Client: My target is a GGDEF domain-containing protein from Marinobacter: MSVIAIDFDHFKAVNDTHGHNVGDPVLVEVASVFRQFSRDRDLVARFGGEEFVILLPGADLAEAFGCAERIRNAVEAMIIDGGDGLAVQVTVSVGVAEVNPLLESVEGAVKRADRSLYEAKAGGRNRVCGYDVPAGKALPT

The starting design is a 69-residue minibinder: SNFKRYLEFFKRLFEKIGDIELFEKFKEDAFEFLENDPDGDYLSDSELFLILAQLFQKYYREYLKKKRQ

A model of the two together, with the target as the first chain:
């Protein structure tokens, strides 16, 4: 069982520059990729305005990391029609955590994935973190 | 509300593991938890996701214990 946490890179800038009439369709089109690259056994949920979480009940860390990289690559390759000849491109940052369902809670794994997501953003965005993350470092919030 | 959508997702998951009786227990607990909000309209999507995922984990542990016997 694994969890993927996803956040849009610089999405506020999209809304500030082009307005919500452009930003909202961008969010919807990109979110459809999360479902498209997920299996029927995976659950996609929106946790915030631009934050999403995927539960992968049958995936280990390596499988979840692979899924996260496929999603990241697919979003990076999108060119979204913003209207009036506007082409919009966005990226996502992604955090991944594996959970042993016998030993720890899904909520604990979501917090670890969220921490790894923060590391992905701090490390330059448009990347996946969570594989072999060192324990014990506090992250700025 | 996404409650019905999430409930259908977990139903399919319990059907794939071959124990629909565990889904009926899961569903009963989910409705009991949401007694004052049966459609999940007053919960955020993240709160609803975590509650249902935790209930799934409870009954998935029961399934795993049955298989070990």
């Amino acid at each position: 069982m694994s969890v993927i946490a996803i956040d849009f890179d610089h999405f506020k800038a999209v809304n500030d520059t082009h307005g919500h009439n452009v930003g909202d369709p961008v969010l919807v089109e990109v979110a459809s990729v999360f479902r498209q690259f997920s299996r029927d056994r995976d659950l996609v949920a929106r946790f915030g305005g631009e934050e999403f979480v995927i539960l992968l009940p049958g995936a280990d860390l390596a499988e979840a990391f692979g899924c996260a990289e496929r999603i990241r690559n697919a979003v990076e390759a999108m060119i979204i029609d913003g209207g009036d000849g506007l082409a919009v491109q966005v990226t996502v940052s992604v955090g991944v955590a594996e959970v042993n369902p016998l030993l720890e809670s899904v909520e604990g794994a979501v917090k670890r994935a969220d921490r790894s997501l923060y590391e992905a953003k701090a490390g330059g965005r448009n990347r996946v973190c969570g594989y072999d993350v060192p324990a014990g470092k506090a992250l700025p919030t | 509300s996404n409650f019905k959508r999430y409930l259908e997702f977990f139903k399919r998951l319990f059907e794939k593991i071959g124990d629909i009786e565990l889904f009926e227990k899961f569903k009963e607990d989910a409705f009991e938890f949401l007694e004052n909000d049966p459609d999940g309209d007053y919960l955020s999507d993240s709160e609803l996701f975590l509650i249902l995922a935790q209930l799934f984990q409870k009954y998935y542990r029961e399934y795993l214990k049955k298989k070990r016997q």

How does it sit?

Consultant: All structures and outcomes here come from computed predictions, not measurements. The binder's first and third helices face the target. Its Tyr6, Phe9, Phe10 and Phe49 cover hydrophobic target strands bearing Leu43, Ala45, Phe47, Val53 and Leu55. Farther along, binder Gln57 hydrogen-bonds to the target backbone at Pro101, Glu104 and Val106. This is our first reference, the design against which replacements are judged.

Client: Binder Lys16 rests against target Arg41, and binder Tyr60 against target Pro101. Characterise the binding outcome of p.Lys16Arg with p.Tyr60His.

Consultant: Impaired binding is predicted. No reliable pose emerges, so contacts cannot show which replacement is responsible.

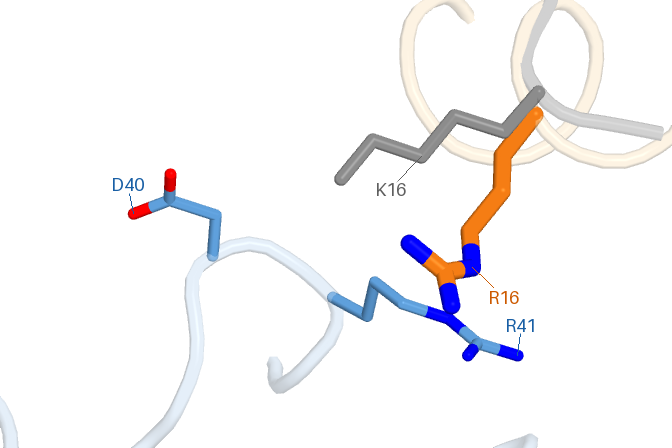
The p.Lys16Arg replacement is laid onto the reference pose, with the old side chain gray, the new one orange, and target Asp40 and Arg41 blue. Here and below, any dashes link polar atoms that lie close in one sampled model; the description keeps to bonds found in a majority of the models.

Client: Does binding get worse or better with p.Lys16Arg alone, at that same contact with target Arg41?

Consultant: Most likely neither, by prediction, so the reference stays. The arginine forms a salt bridge with target Asp40 but nears the positive Arg41, and these effects may cancel. That suggests the earlier loss involves p.Tyr60His.

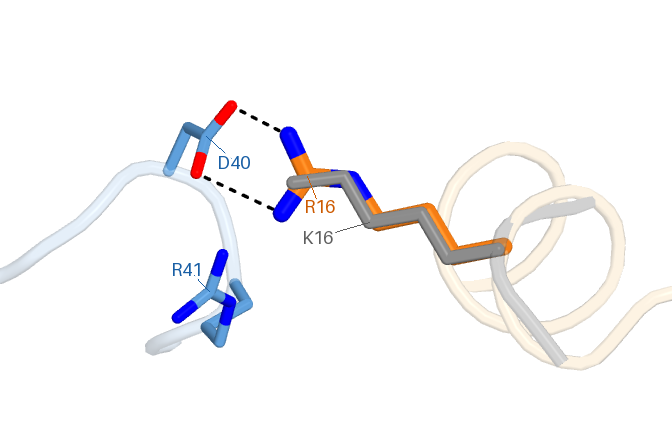
Here p.Lys16Arg appears beside target Asp40 and Arg41.

Client: Binder Phe9 touches target Arg41, Asp42, Leu43 and Pro57, while binder Arg61 touches target Leu102 and hydrogen-bonds to Pro101's backbone. Is p.Phe9Tyr with p.Arg61Asn harmful or helpful?

Consultant: Harmful, as modelled, with no dependable placement. The added hydroxyl may be awkward to bury, or asparagine too short to reach the target loop.

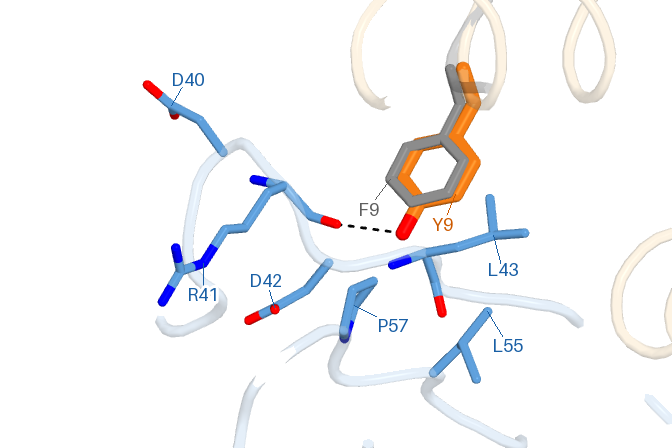
The p.Phe9Tyr site is shown with target Arg41, Asp42, Leu43 and Pro57.

Client: Binder Asp45 hydrogen-bonds to target Arg46's backbone, and binder Gln57 to the target backbone around Glu104. Does p.Asp45Asn with p.Gln57Asn damage the interface?

Consultant: Yes, predicted binding suffers, and the pose becomes uncertain. Shortening glutamine could break its hydrogen bonds, though losing aspartate's charge may also matter.

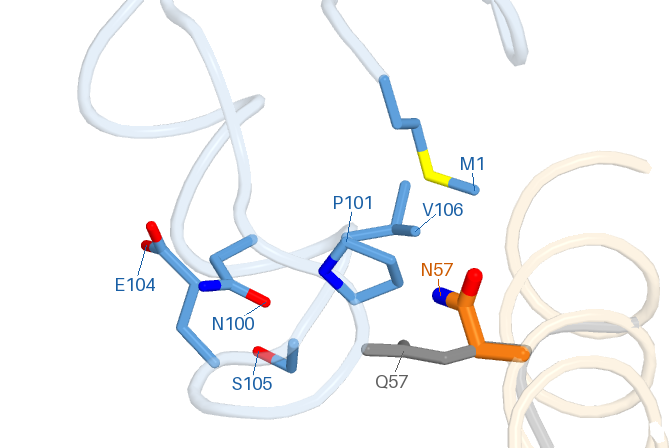
Laid onto the reference pose, p.Gln57Asn appears with target Pro101, Glu104 and Val106.

Client: Binder Ser46, in the third helix, lies against target Phe47. After p.Ser46Asp, how well does the design bind?

Consultant: Less well than before, the prediction suggests, with no clear pose. A carboxylate may be unwelcome beside an aromatic ring and the target's acidic Glu51 and Asp114.

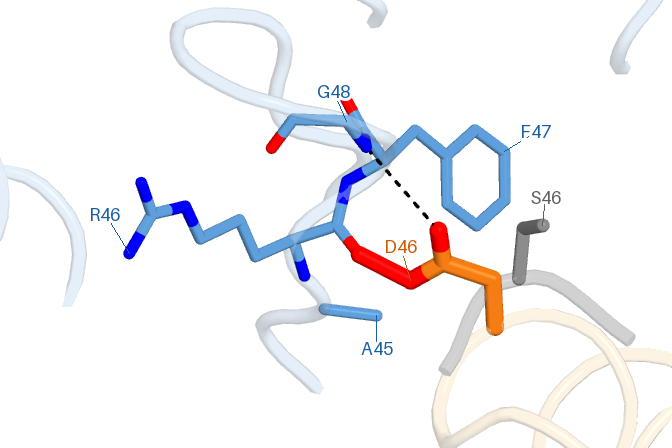
This view shows p.Ser46Asp with target Arg46 and Phe47.

Client: Is p.Ser46Ile, at the same contact with target Phe47, deleterious?

Consultant: Yes, it is predicted to be deleterious. Without a trustworthy pose the cause is unclear, though a branched side chain might crowd the site. The starting design remains the reference.

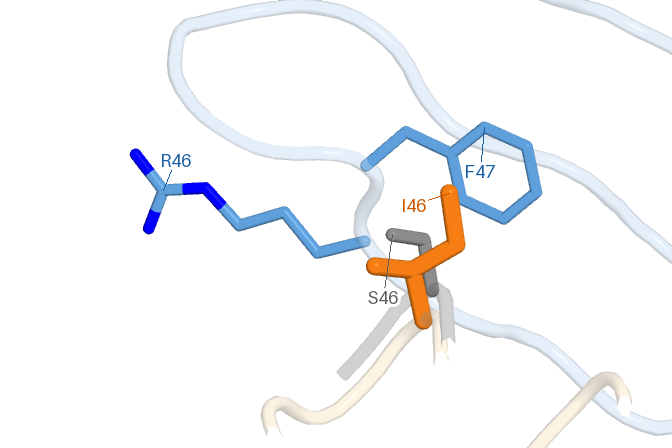
Target Arg46 and Phe47 are drawn beside p.Ser46Ile.

Client: Binder Phe9, in the first helix, meets target Arg41, Asp42, Leu43 and Pro57. Characterise the outcome of p.Phe9Leu.

Consultant: Improved binding is predicted, and this becomes the reference. Leucine settles on target Leu43 and Ala45, while binder Tyr6 leaves target Leu43 for Ala45 and the Arg46 backbone. A smaller hydrophobic side chain probably seats the helix better on the strands.

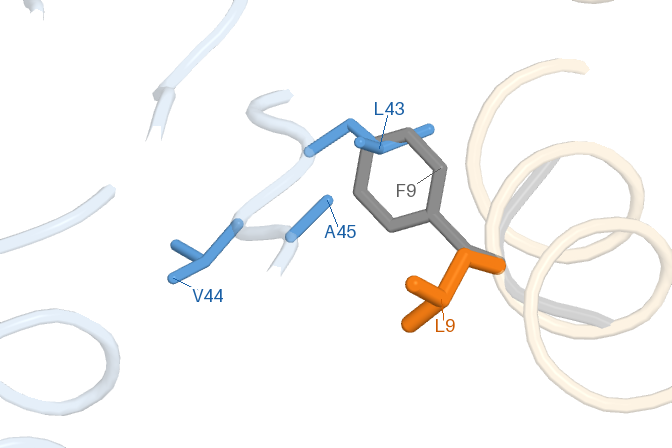
With the old binder laid onto the new pose, p.Phe9Leu appears near target Leu43 and Ala45.

Client: So binder Tyr6 now touches target Ala45 and hydrogen-bonds to Arg46's backbone. Does binding get worse or better with p.Tyr6Phe?

Consultant: Better, according to the prediction, and it is carried forward. The ring meets target Phe47, and binder Arg5 takes over the bond to target Arg46. Shedding the hydroxyl may free the ring for a more hydrophobic spot.

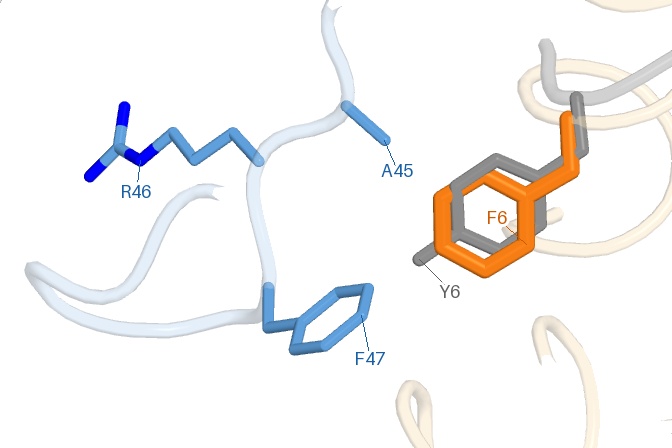
Here p.Tyr6Phe is shown with target Ala45, Arg46 and Phe47.

Client: Binder Asp45 and Ser46 both touch target Phe47, and the aspartate now hydrogen-bonds to target Gly48's backbone. Is p.Asp45Thr with p.Ser46Lys harmful or helpful?

Consultant: Helpful, as computed, so both join the reference. Each still touches target Phe47, and the lysine forms salt bridges with target Glu51 and Asp114. Better charge matching is plausible, though neither replacement can be credited alone.

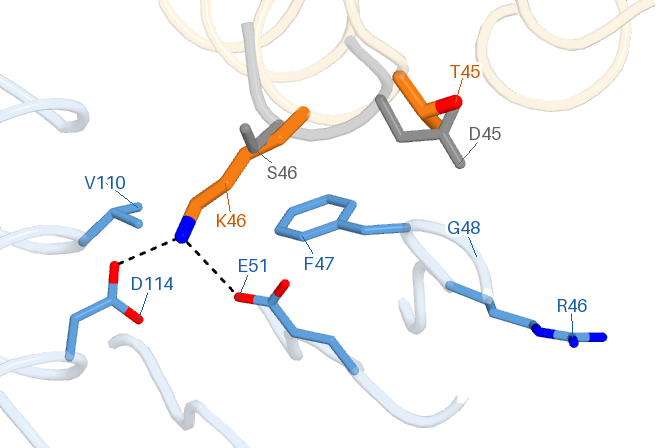
Both p.Asp45Thr and p.Ser46Lys appear with target Phe47, Glu51 and Asp114.

Client: Binder Arg68, near the chain's end, only grazes target Leu102. Does p.Arg68Asn damage the interface?

Consultant: No, predicted binding holds. Asparagine makes no lasting contact, so the position seems peripheral. The reference keeps arginine.

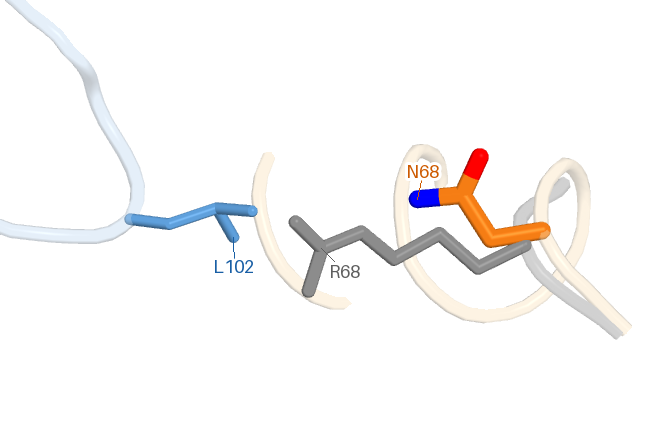
The p.Arg68Asn site is drawn with target Leu102.

Client: Binder Arg5 bonds to the target backbone at Arg46, and binder Gln57 does so at Pro101, Glu104 and Val106. After p.Arg5Ala with p.Gln57Ala, how well does it bind?

Consultant: Far less well, by prediction. Binder Ala5 has no stable contact, and Ala57 merely brushes the target. Losing those hydrogen bonds is the likely cost, although each replacement's share is unknown.

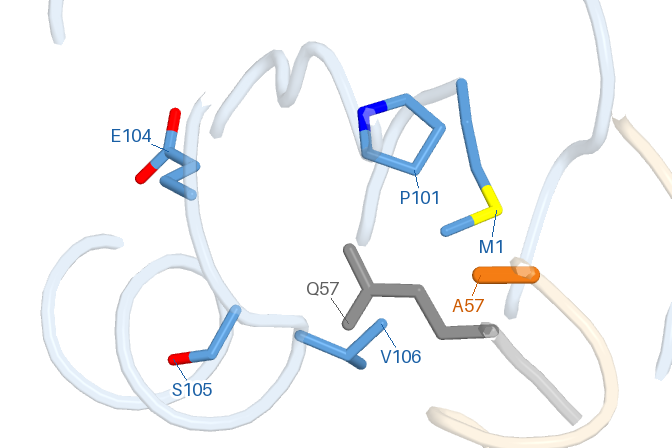
This view shows p.Gln57Ala with target Pro101, Glu104 and Val106.

Client: Binder Leu13 sits against target Leu43 and Pro57. Is p.Leu13Ile deleterious?

Consultant: Yes, deleterious in the prediction. Isoleucine keeps both partners, but binder Arg5, Leu9 and Phe10 lose target Arg46, Ala45 and Leu55, respectively. Branching nearer the backbone may nudge the first helix out of place.

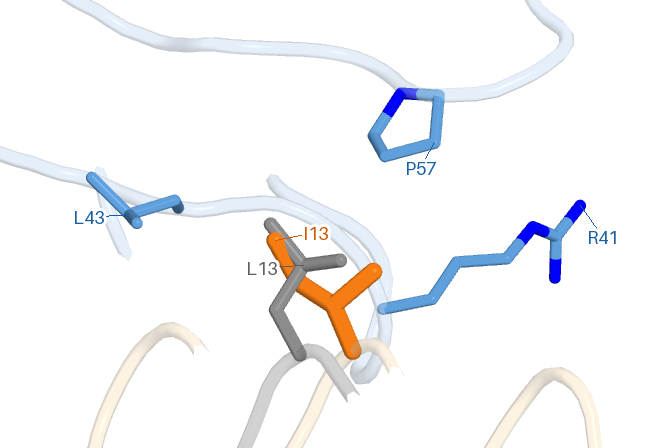
Target Leu43 and Pro57 are shown around p.Leu13Ile.

Client: Binder Leu9 rests on target Leu43 and Ala45. Characterise the outcome of p.Leu9Trp.

Consultant: Severely impaired binding is predicted, with no credible pose. Tryptophan is probably too bulky, consistent with leucine outperforming phenylalanine here.

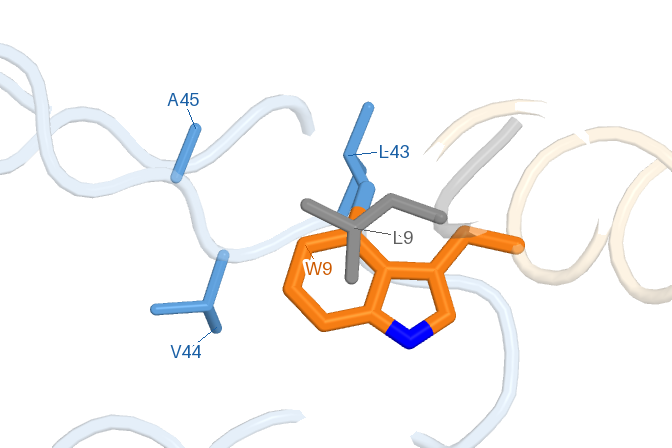
Here p.Leu9Trp appears with target Leu43, Val44 and Ala45.

Client: Binder Phe56, in the third helix, contacts target Met1. Does binding get worse or better with p.Phe56Tyr?

Consultant: Much worse, as modelled. No convincing pose is available to explain it, but burying a hydroxyl without a partner could be costly.

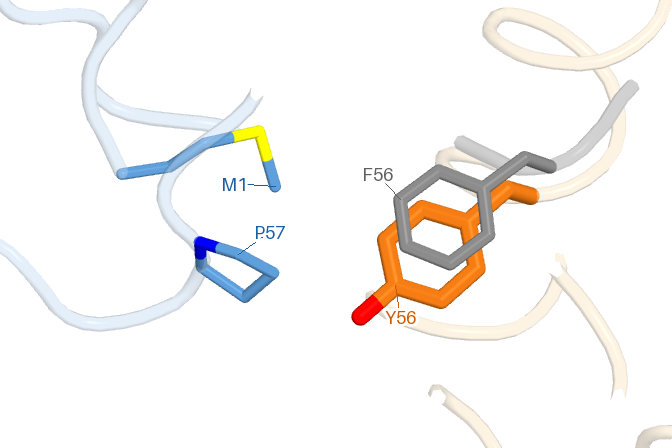
The p.Phe56Tyr site is shown with target Met1 and Pro57.

Client: Binder Leu9 covers target Leu43 and Ala45, and binder Phe10 covers target Leu43 and Leu55. Is p.Leu9Phe with p.Phe10Asn harmful or helpful?

Consultant: Very harmful to predicted binding. The binder shifts, with its Phe9 against target Asp40 and Arg41 and its Asn10 bonded to that arginine's backbone. Restoring the bulkier residue while making its neighbour polar probably unseats the helix from the hydrophobic strands.

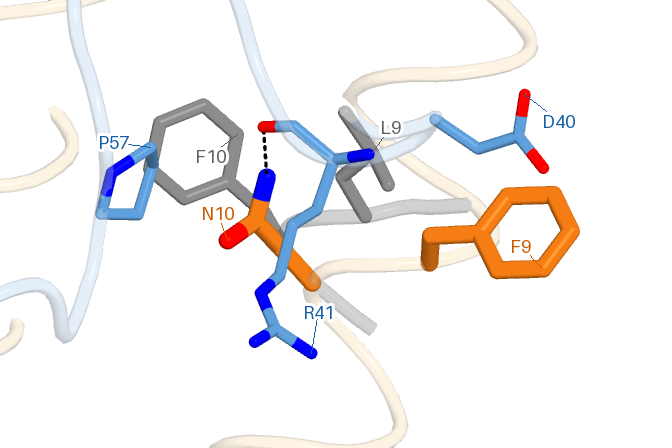
With the old binder laid onto the new pose, p.Leu9Phe and p.Phe10Asn appear near target Asp40, Arg41 and Pro57.

Client: Binder Arg5 bonds to target Arg46's backbone, and binder Phe10 lies on target Leu43 and Leu55. Does p.Arg5Lys with p.Phe10Tyr damage the interface?

Consultant: Yes, binding is expected to suffer greatly. Lysine finds no steady partner, and tyrosine retains only target Leu43. The lost bond, a hydroxyl on a hydrophobic patch, or both could be responsible.

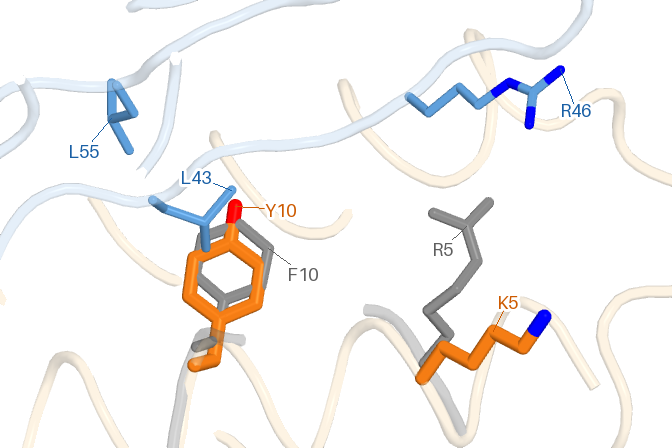
Target Leu43, Arg46 and Leu55 are drawn with p.Arg5Lys and p.Phe10Tyr.

Client: Binder Arg5 has that backbone bond, whereas binder Ile17 has no regular target contact. After p.Arg5Tyr with p.Ile17Leu, how well does it bind?

Consultant: Better than before, by prediction, making this the reference. Tyrosine keeps the bond to target Arg46, leucine stays off the interface, and binder Phe6 regains a lapsed contact with target Phe47. The helix may sit better, but either replacement could contribute.

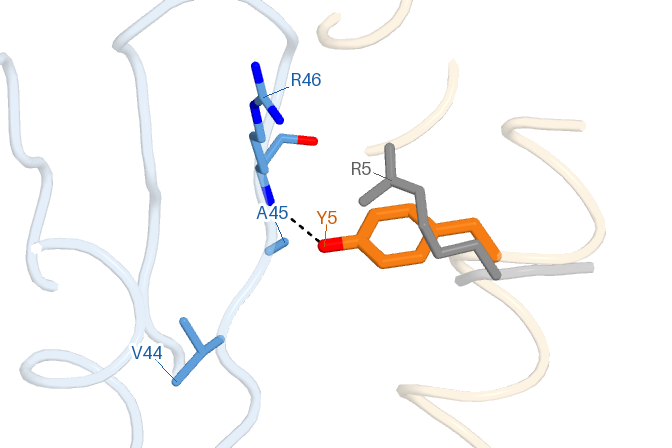
This view shows p.Arg5Tyr with target Val44, Ala45 and Arg46.

Client: Binder Lys46 touches target Phe47 and pairs with Glu51 and Asp114. Is p.Lys46Tyr deleterious?

Consultant: No, it is predicted to be neutral, so lysine stays. Tyrosine lies against target Phe47 and Val110, and that packing may offset the lost salt bridges.

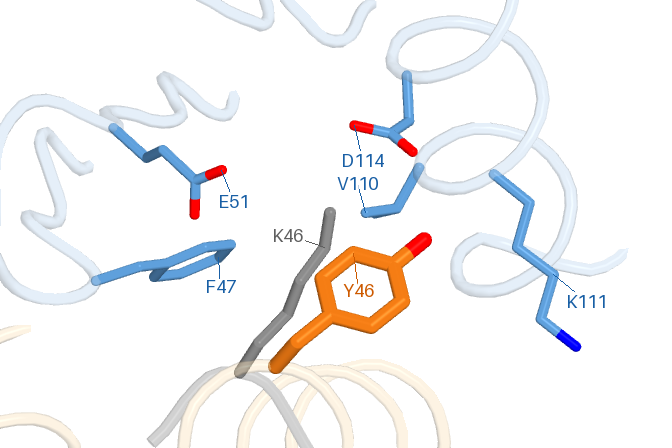
Here p.Lys46Tyr appears with target Phe47, Glu51, Val110 and Asp114.

Client: Which design is best overall?

Consultant: The one carrying p.Arg5Tyr, p.Tyr6Phe, p.Phe9Leu, p.Ile17Leu, p.Asp45Thr and p.Ser46Lys. It has a confidently modelled interface and is predicted to bind far better than the start: SNFKYFLELFKRLFEKLGDIELFEKFKEDAFEFLENDPDGDYLSTKELFLILAQLFQKYYREYLKKKRQ

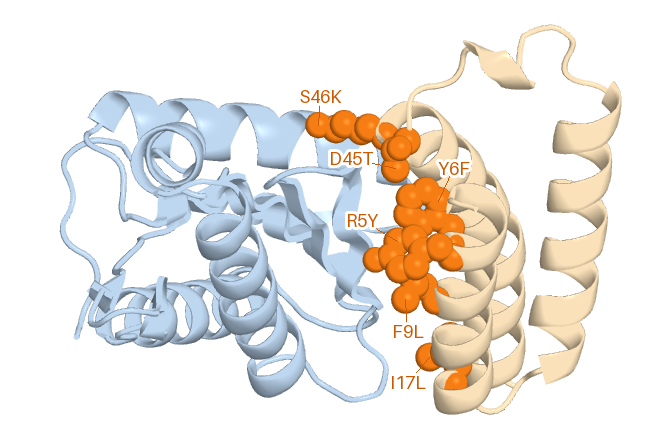
The whole final complex shows the target in pale blue and the binder in pale orange, with side chains that differ from the start as orange spheres.

Client: What does this target want from a binder?

Consultant: The predictions favor hydrophobic cover for the target's strands, supplied by binder Phe6, Leu9, Phe10, Leu13 and Phe49, with binder Phe56 and Tyr60 against target Met1. Around that core, they favor side chains long enough to hydrogen-bond to the target backbone, as binder Tyr5, Gln57 and Arg61 do. Beside binder Thr45, position 46 can carry lysine for salt bridges or tyrosine for packing.

They argue against aspartate or isoleucine at binder position 46, large rings at 9, isoleucine at 13 and tyrosine at 56. More polar residues at 10, shorter ones at 57 and histidine at 60 also look unfavorable, though that evidence comes from paired replacements.